# Mutating a minibinder against ribosome-binding factor A

The target is ribosome-binding factor A from Calditerrivibrio nitroreducens.

Target sequence: MKKETFRDRRVGELLKEEISRIVQYEVKNPNIHGLIITDVVVTKDLSLARVYIRSFDGTDMEVLRQELDLAKNFIYSKLKKSIKIKKVPSLSFFVDNTLDYASKIEELLKQVKQQD

Starting binder sequence: SLLEYYKRTFRRIRKSKKKAERRLRRLIESGDNSPETIKRIKEISELLIEVNPFMNFLAFRIRRLEMEAEESEEDEEEDEEEEEEEERKRRRNQ

Computed backbone of the complex, before any changes:
Amino acid sequence: MKKETFRDRRVGELLKEEISRIVQYEVKNPNIHGLIITDVVVTKDLSLARVYIRSFDGTDMEVLRQELDLAKNFIYSKLKKSIKIKKVPSLSFFVDNTLDYASKIEELLKQVKQQD
Amino acid sequence: SLLEYYKRTFRRIRKSKKKAERRLRRLIESGDNSPETIKRIKEISELLIEVNPFMNFLAFRIRRLEMEAEESEEDEEEDEEEEEEEERKRRRNQ
């Protein structure tokens, strides 16, 4: 049980590092910049990898997601060549809105305090 | 680190949530039935309904990052043990 859970997370961590490298050094798209991959969540059967991204330079994160989605087959092809696992998961890209939503929540809660 | 940032954010939101809950309780207990107070009660209640699922999500992300750190430490220890055992076997066979 623990080793299978640990293995699934290790695959996600490996993909996170390798997808980051491919995006940074091998994807030649000037519209893809200022991006961080914050997490890669892999299903237990290794069929799907959910790749979460954020911007650190103010680039519109939905634009980044769309550009990554257009480059998806290229990224997948590079993964298959560089990673030595039998089943490389299919990729899906998602905007990581965690920090933006946290800021919204904090601001709304601050407004409650200020009306005291 | 991302983990520390999420932890600080979680603590800030938890603290502010508790203050909002106290404000809501005071408004309800005041017995004030004015339209302004009723609107305020509804606004705070709806906000708290959104806050709870988000805090659960943050806790999940925090726990996942903590487990990843623990498993990396365990994996390093296992790899070191395997290297030591392999080295011992090589020395014995020579």

Every structure and outcome here is a computed prediction, untested by experiment.

## Y5E + D79A

What do Y5E, in the binder's first helix, and D79A, in its second, do together? Predicted binding is stronger, and this mutant becomes the parent sequence. Glu5 rests on target Leu99 as the tyrosine did, and position 79 makes no lasting contact either way. Elsewhere, binder Arg64 gains a salt bridge to target Glu4, and binder Glu71 settles against target Arg10. Neither mutation can be credited alone.

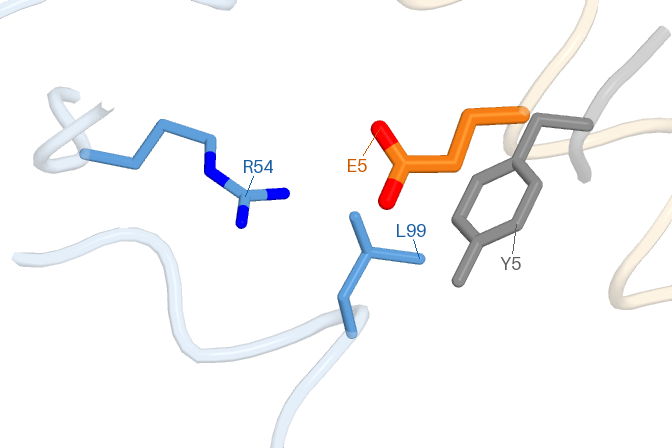
Y5E beside target Arg54 and Leu99, with the old side chain gray, the new one orange and target residues blue. These views use one predicted model apiece and draw its polar contacts as dashes; a bond that most other predictions lack is treated as absent in the text.

## L2N + R64N

How do asparagines fare at positions 2 and 64? The mutant is a far poorer predicted binder. Asn2 stays against target Thr38 and adds a hydrogen bond to its backbone. In the second helix, however, Asn64 loses arginine's salt bridges to target Glu4 and Asp39 and its hydrogen bond to the Val40 backbone. A short, neutral side chain probably serves this acidic patch badly.

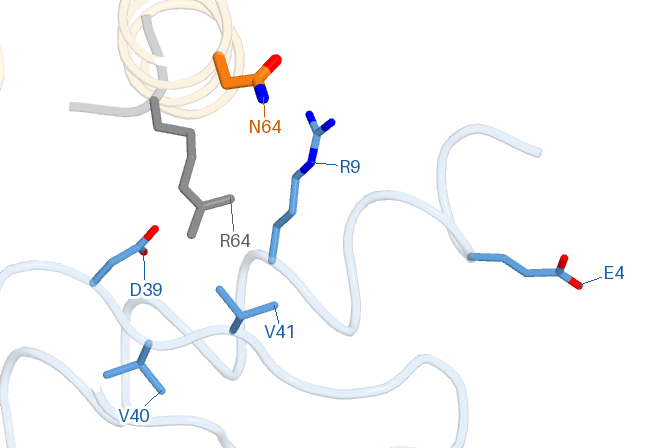
R64N with target Glu4, Arg9, Asp39, Val40 and Val41.

## Y6N + I13F

Suppose the first helix takes Y6N + I13F: what follows? Predicted binding is much weaker, and the model cannot place the binder reliably. In the parent sequence, Tyr6 lies on target Thr98 and Leu99 and hydrogen-bonds to Asp96, while Ile13 fits against target Ala102, Ile105 and Glu106. Shrinking one may leave a gap and enlarging the other may crowd the target helix, but neither can be confirmed.

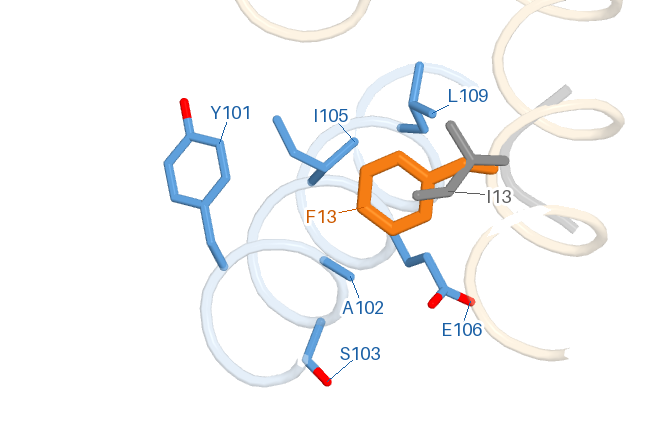
I13F, laid onto the parent sequence's pose, with target Tyr101, Ala102, Ser103, Ile105, Glu106 and Leu109.

## S16R + P53A

What about S16R in the first helix with P53A in the second? Predicted binding is about the same, so the parent sequence stays. Arg16 keeps serine's contact with target Leu109 and adds a salt bridge to Glu106, while position 53 has no steady partner before or after. An extra salt bridge need not bring a gain.

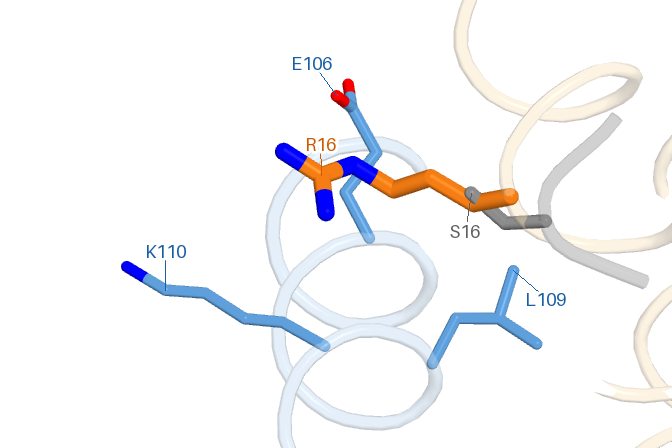
S16R with target Glu106, Leu109 and Lys110.

## S16R + M67I

And if S16R is paired with M67I? The modelled interface is essentially unchanged in quality. This time Arg16 lies against target Leu109 and Lys110 without the salt bridge, suggesting that pairing is loose. In the second helix, Ile67 only grazes target Arg9, where methionine had rested.

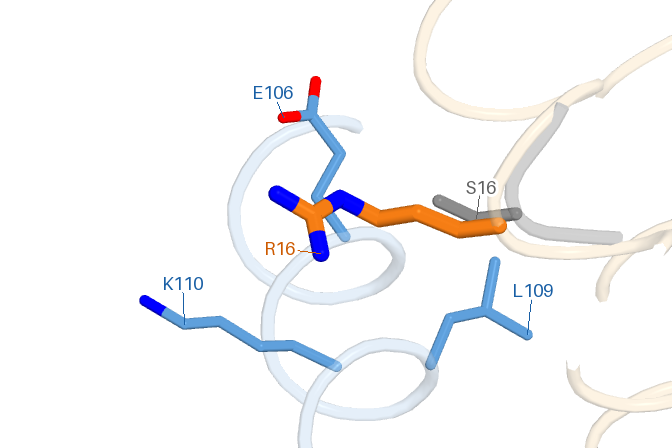
S16R near target Glu106, Leu109 and Lys110.

## L2K + K19L

What happens when the first helix receives L2K + K19L? The mutant is predicted to bind far worse, with no dependable placement. Leu19 removes a positive charge that sat near target Lys113, which might seem helpful, but Lys2 puts a charge where leucine covered target Thr38. Losing that nonpolar contact may matter, though the cause is unresolved.

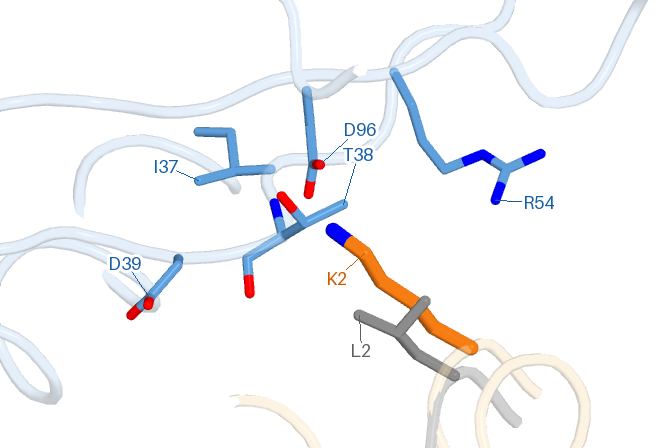
L2K, laid onto the parent sequence's pose, with target Ile37, Thr38, Asp39, Arg54 and Asp96.

## E50R + R64I

How does the second helix respond to E50R + R64I? The modelled interface deteriorates. Arg50 gives up glutamate's hydrogen bond to target Tyr101 and only brushes that ring and Leu108. Nonpolar Ile64 cannot pair with target Glu4 or Asp39, and binder Met67 and Glu71 also lose contacts with target Arg9 and Arg10. Arg64 may help hold this whole stretch in place.

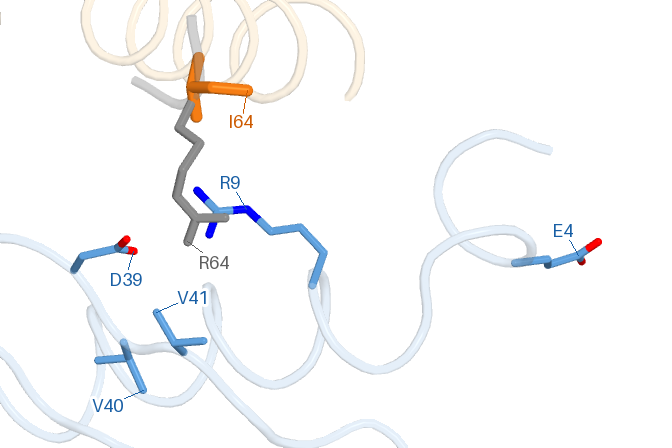
R64I with target Glu4, Arg9, Asp39, Val40 and Val41.

## R40E + E71I

What comes of R40E and E71I, far apart on the second helix? Predicted binding is weaker. Arg40 had hydrogen-bonded to target Val112 and Gln115, near the end of a helix, and Glu40 loses those bonds. Ile71 drops glutamate's salt bridges to target Arg9 and Arg10. Either loss could outweigh removing a negative charge near target Glu13.

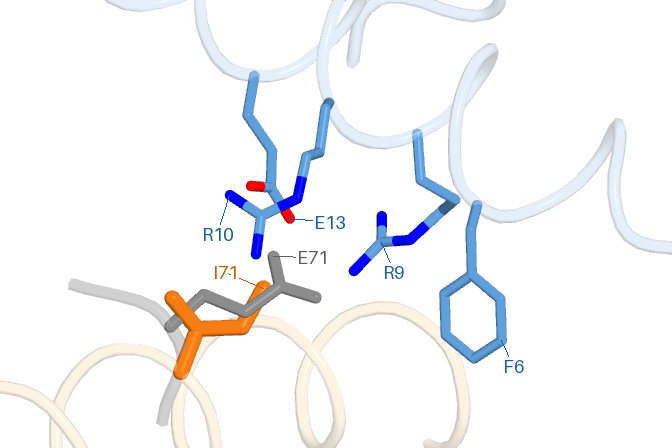
E71I with target Phe6, Arg9, Arg10 and Glu13.

## R61I + R64K

What if neighboring turns of the second helix take R61I + R64K? This is a much poorer predicted binder, and its position on the target is uncertain. Arg61 had formed salt bridges with target Asp39 and Asp96, which isoleucine cannot do. Lys64 keeps its charge but offers fewer hydrogen-bond donors than arginine. The acidic patch may be left short of partners.

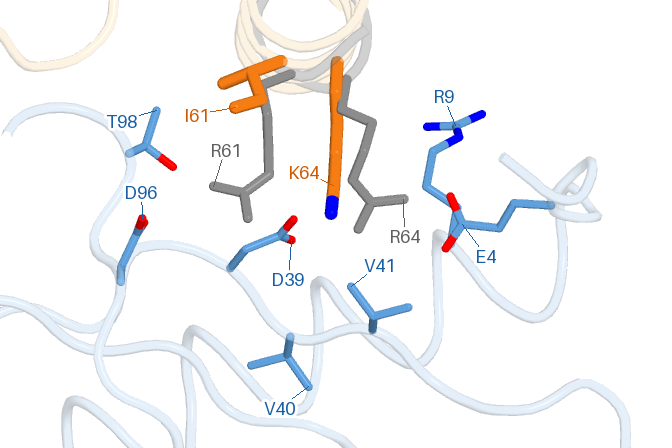
R64K and R61I, laid onto the parent sequence's pose, with target Glu4, Arg9, Asp39, Val40, Val41, Asp96 and Thr98.

## F60Y + R61H

Where does F60Y + R61H leave the design? Predicted binding is far weaker. Tyr60 loses phenylalanine's contact with target Met1. His61, short and mostly uncharged, scarcely reaches target Asp39 and forms no salt bridge, and binder Arg64 lets go of target Glu4. Losing the positive charge at 61 is a plausible cause.

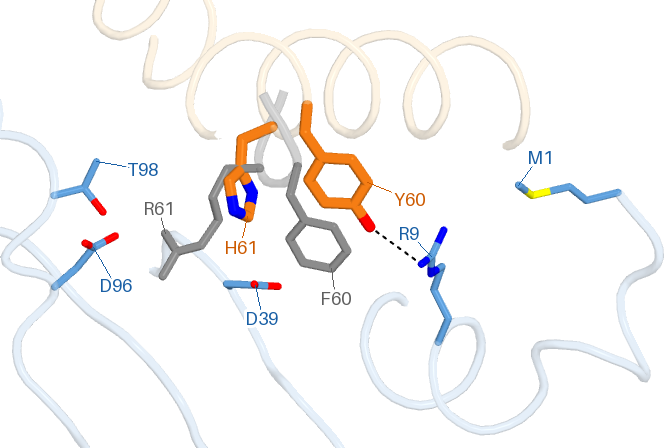
R61H and F60Y with target Met1, Arg9, Asp39, Asp96 and Thr98.

## R12Q + R64N

How does a mutant with one amide in each helix, R12Q + R64N, compare? It is predicted to bind worse. Gln12 loses arginine's salt bridge to target Glu106, although binder Ser16 picks up a hydrogen bond there. Asn64 again finds no steady partner. Both mutations take positive charge away from target acids, which probably explains the decline.

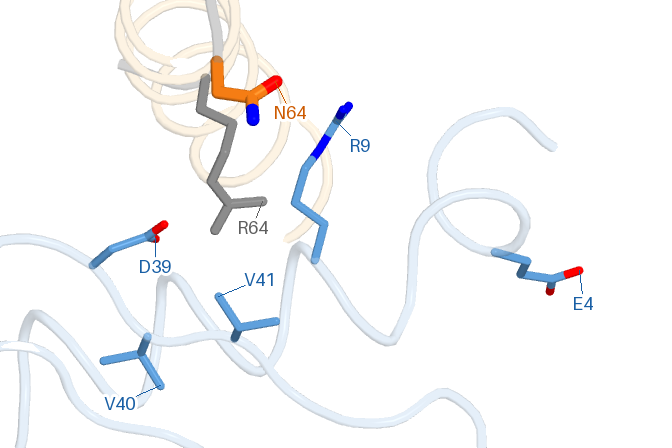
R64N beside target Glu4, Arg9, Asp39, Val40 and Val41.

## S16L + E71I

What do the nonpolar mutations S16L + E71I bring? The modelled interface deteriorates. Leu16 covers more than serine did, touching target Glu106 and Lys110 as well as Leu109. Ile71 again forfeits the salt bridges to target Arg9 and Arg10. Both mutants carrying E71I fare worse, suggesting that those arginines favor an acidic partner.

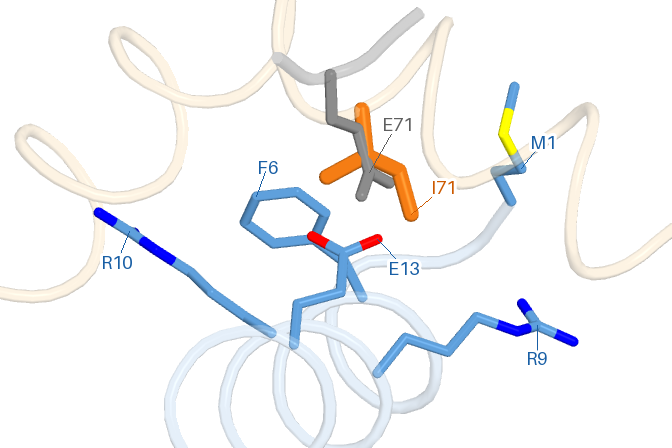
E71I with target Met1, Phe6, Arg9, Arg10 and Glu13.

## R61K + E74G

What is the effect of R61K + E74G in the second helix? This is a better predicted binder, and it becomes the parent sequence. Lys61 keeps the salt bridge to target Asp39 but not to Asp96. Position 74 has no lasting contact before or after, and binder Thr9 now meets target Leu99. Unlike isoleucine and histidine, lysine preserves the charge, which may explain why it is tolerated, but the contacts do not clearly explain the gain.

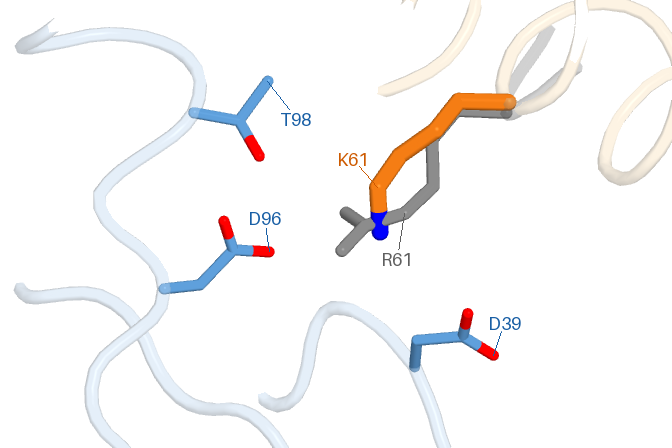
R61K with target Asp39, Asp96 and Thr98.

## R12A + E68S

What follows from trimming two side chains with R12A + E68S? Predicted binding is weaker. Ala12 cannot form a salt bridge with target Glu106. In the second helix, Ser68 replaces a like-charge contact with target Glu13 by a hydrogen bond, but loses glutamate's salt bridge to target Lys16. Binder Glu71 also loses its bridge to target Arg10. The lost pairings seem to count for more.

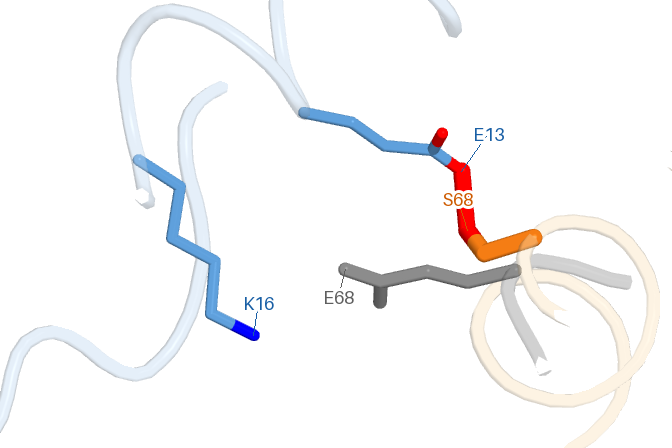
E68S with target Glu13 and Lys16.

## A20E + E50Q

How does moving a negative charge between helices, with A20E + E50Q, turn out? The mutant is predicted to bind about as well, and the parent sequence is kept. Position 20 only skims the target near Leu109 and Val112 in either form. Gln50 loses the hydrogen bond to target Tyr101, and binder Lys61 its bridge to target Asp39. Added packing by binder Leu47 on target Val112 and binder Phe54 on target Ile105 may compensate.

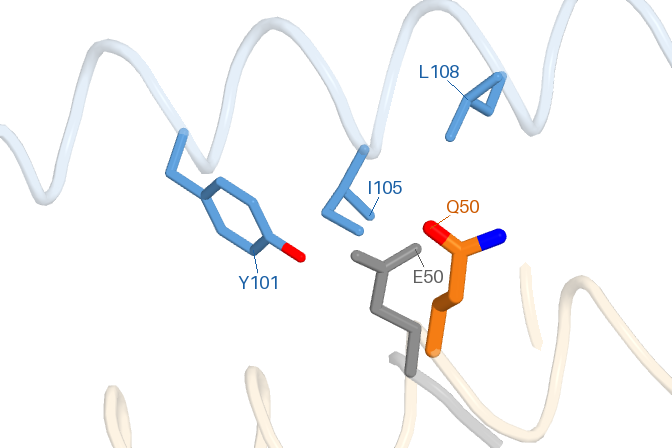
E50Q with target Tyr101, Ile105 and Leu108.

## S16E + E68L

And S16E + E68L, which also shifts a negative charge? The result is a poorer predicted binder. Glu16 touches target Leu109 and Lys110 without forming a salt bridge. Leu68 lies against target Arg9 and Glu13 but cannot pair with target Lys16. Binder Lys61 and Glu71 also lose their bridges to target Asp39 and Arg10, so extra packing apparently fails to replace charge pairing here.

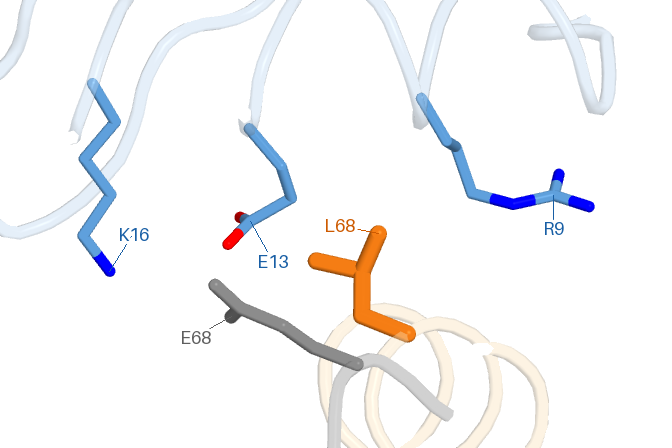
E68L with target Arg9, Glu13 and Lys16.

## R40I + E68D

What does the second helix make of R40I + E68D? The mutant is predicted to bind worse. Ile40 loses arginine's contact with target Gln115, and binder Arg23 parts from target Asp116. Asp68 remains near the like charge of target Glu13 but no longer pairs with Lys16, and binder Glu71 again loses its bridge to target Arg10. Length, as well as charge, seems to matter at 68.

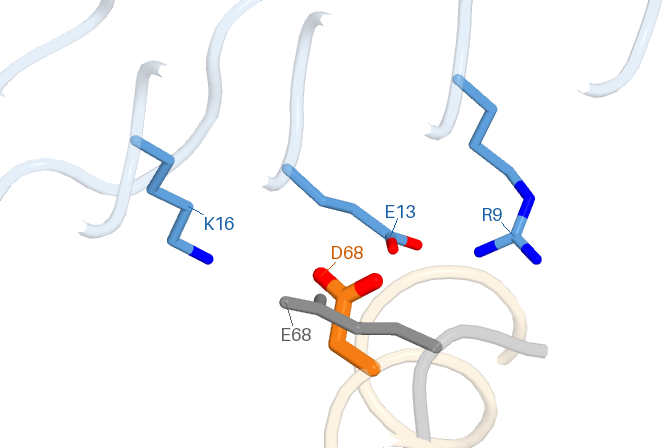
E68D with target Arg9, Glu13 and Lys16.

## R40W + F60L

How do R40W and F60L perform together? The modelled interface deteriorates. Trp40 lies against target Val112 as well as Gln115, and Leu60 touches target Met1, which Phe60 does not steadily do in this parent sequence. The added contacts do not explain the decline, though every mutant replacing Arg40 has fared worse.

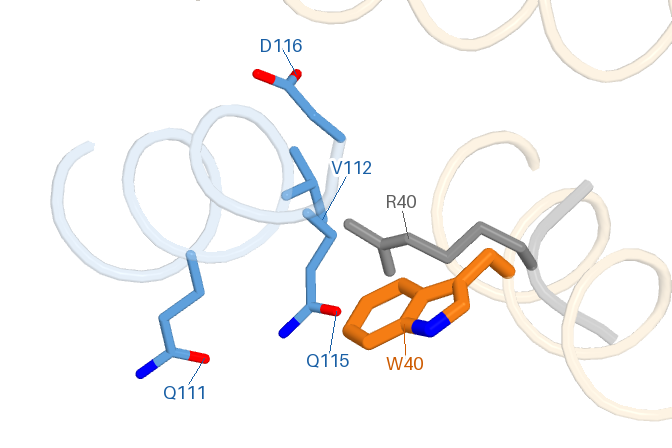
R40W with target Gln111, Val112, Gln115 and Asp116.

## What the predictions favor

The best design carries Y5E + R61K + E74G + D79A. It is a far better predicted binder than the starting sequence, with a confidently modelled interface in which Glu5 also forms a salt bridge with target Arg54.

Final binder sequence: SLLEEYKRTFRRIRKSKKKAERRLRRLIESGDNSPETIKRIKEISELLIEVNPFMNFLAFKIRRLEMEAEESEGDEEEAEEEEEEEERKRRRNQ

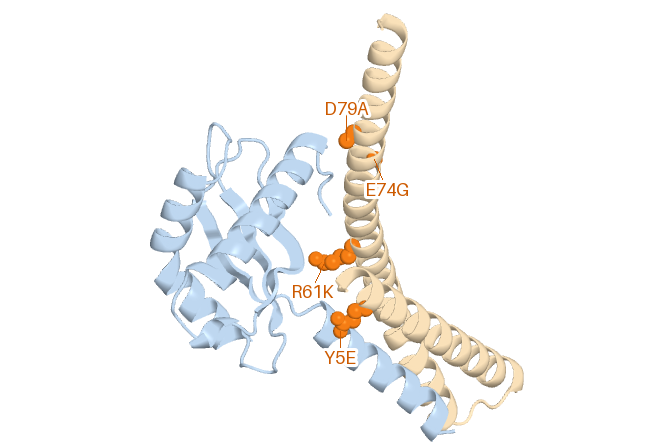
The final complex, with the target pale blue, the binder pale orange and side chains that differ from the start as orange spheres.

The predictions favor a largely nonpolar face against the target helix running from Thr98 to Val112, supplied by binder Tyr6, Ile13, Ile44, Leu47, Val51, Phe54 and Phe57, with Leu2 on target Thr38. Most of these were never mutated, so their role rests on modelled contacts.

Around that face, long charged side chains are favored: binder Arg12 for target Glu106, Lys61 and Arg64 for the patch around target Asp39, Glu68 for target Lys16, and Glu71 for target Arg9 and Arg10. Arginine also appears preferred at binder position 40, beside target Gln115. Binder positions 16 and 20 look more permissive.

Since mutations came in pairs, each preference is an inference. Together, the predictions argue against disturbing binder Leu2, Tyr6 or Ile13, removing positive charge facing the acidic patch, or giving up established salt bridges for more packing or for relief from a nearby like charge.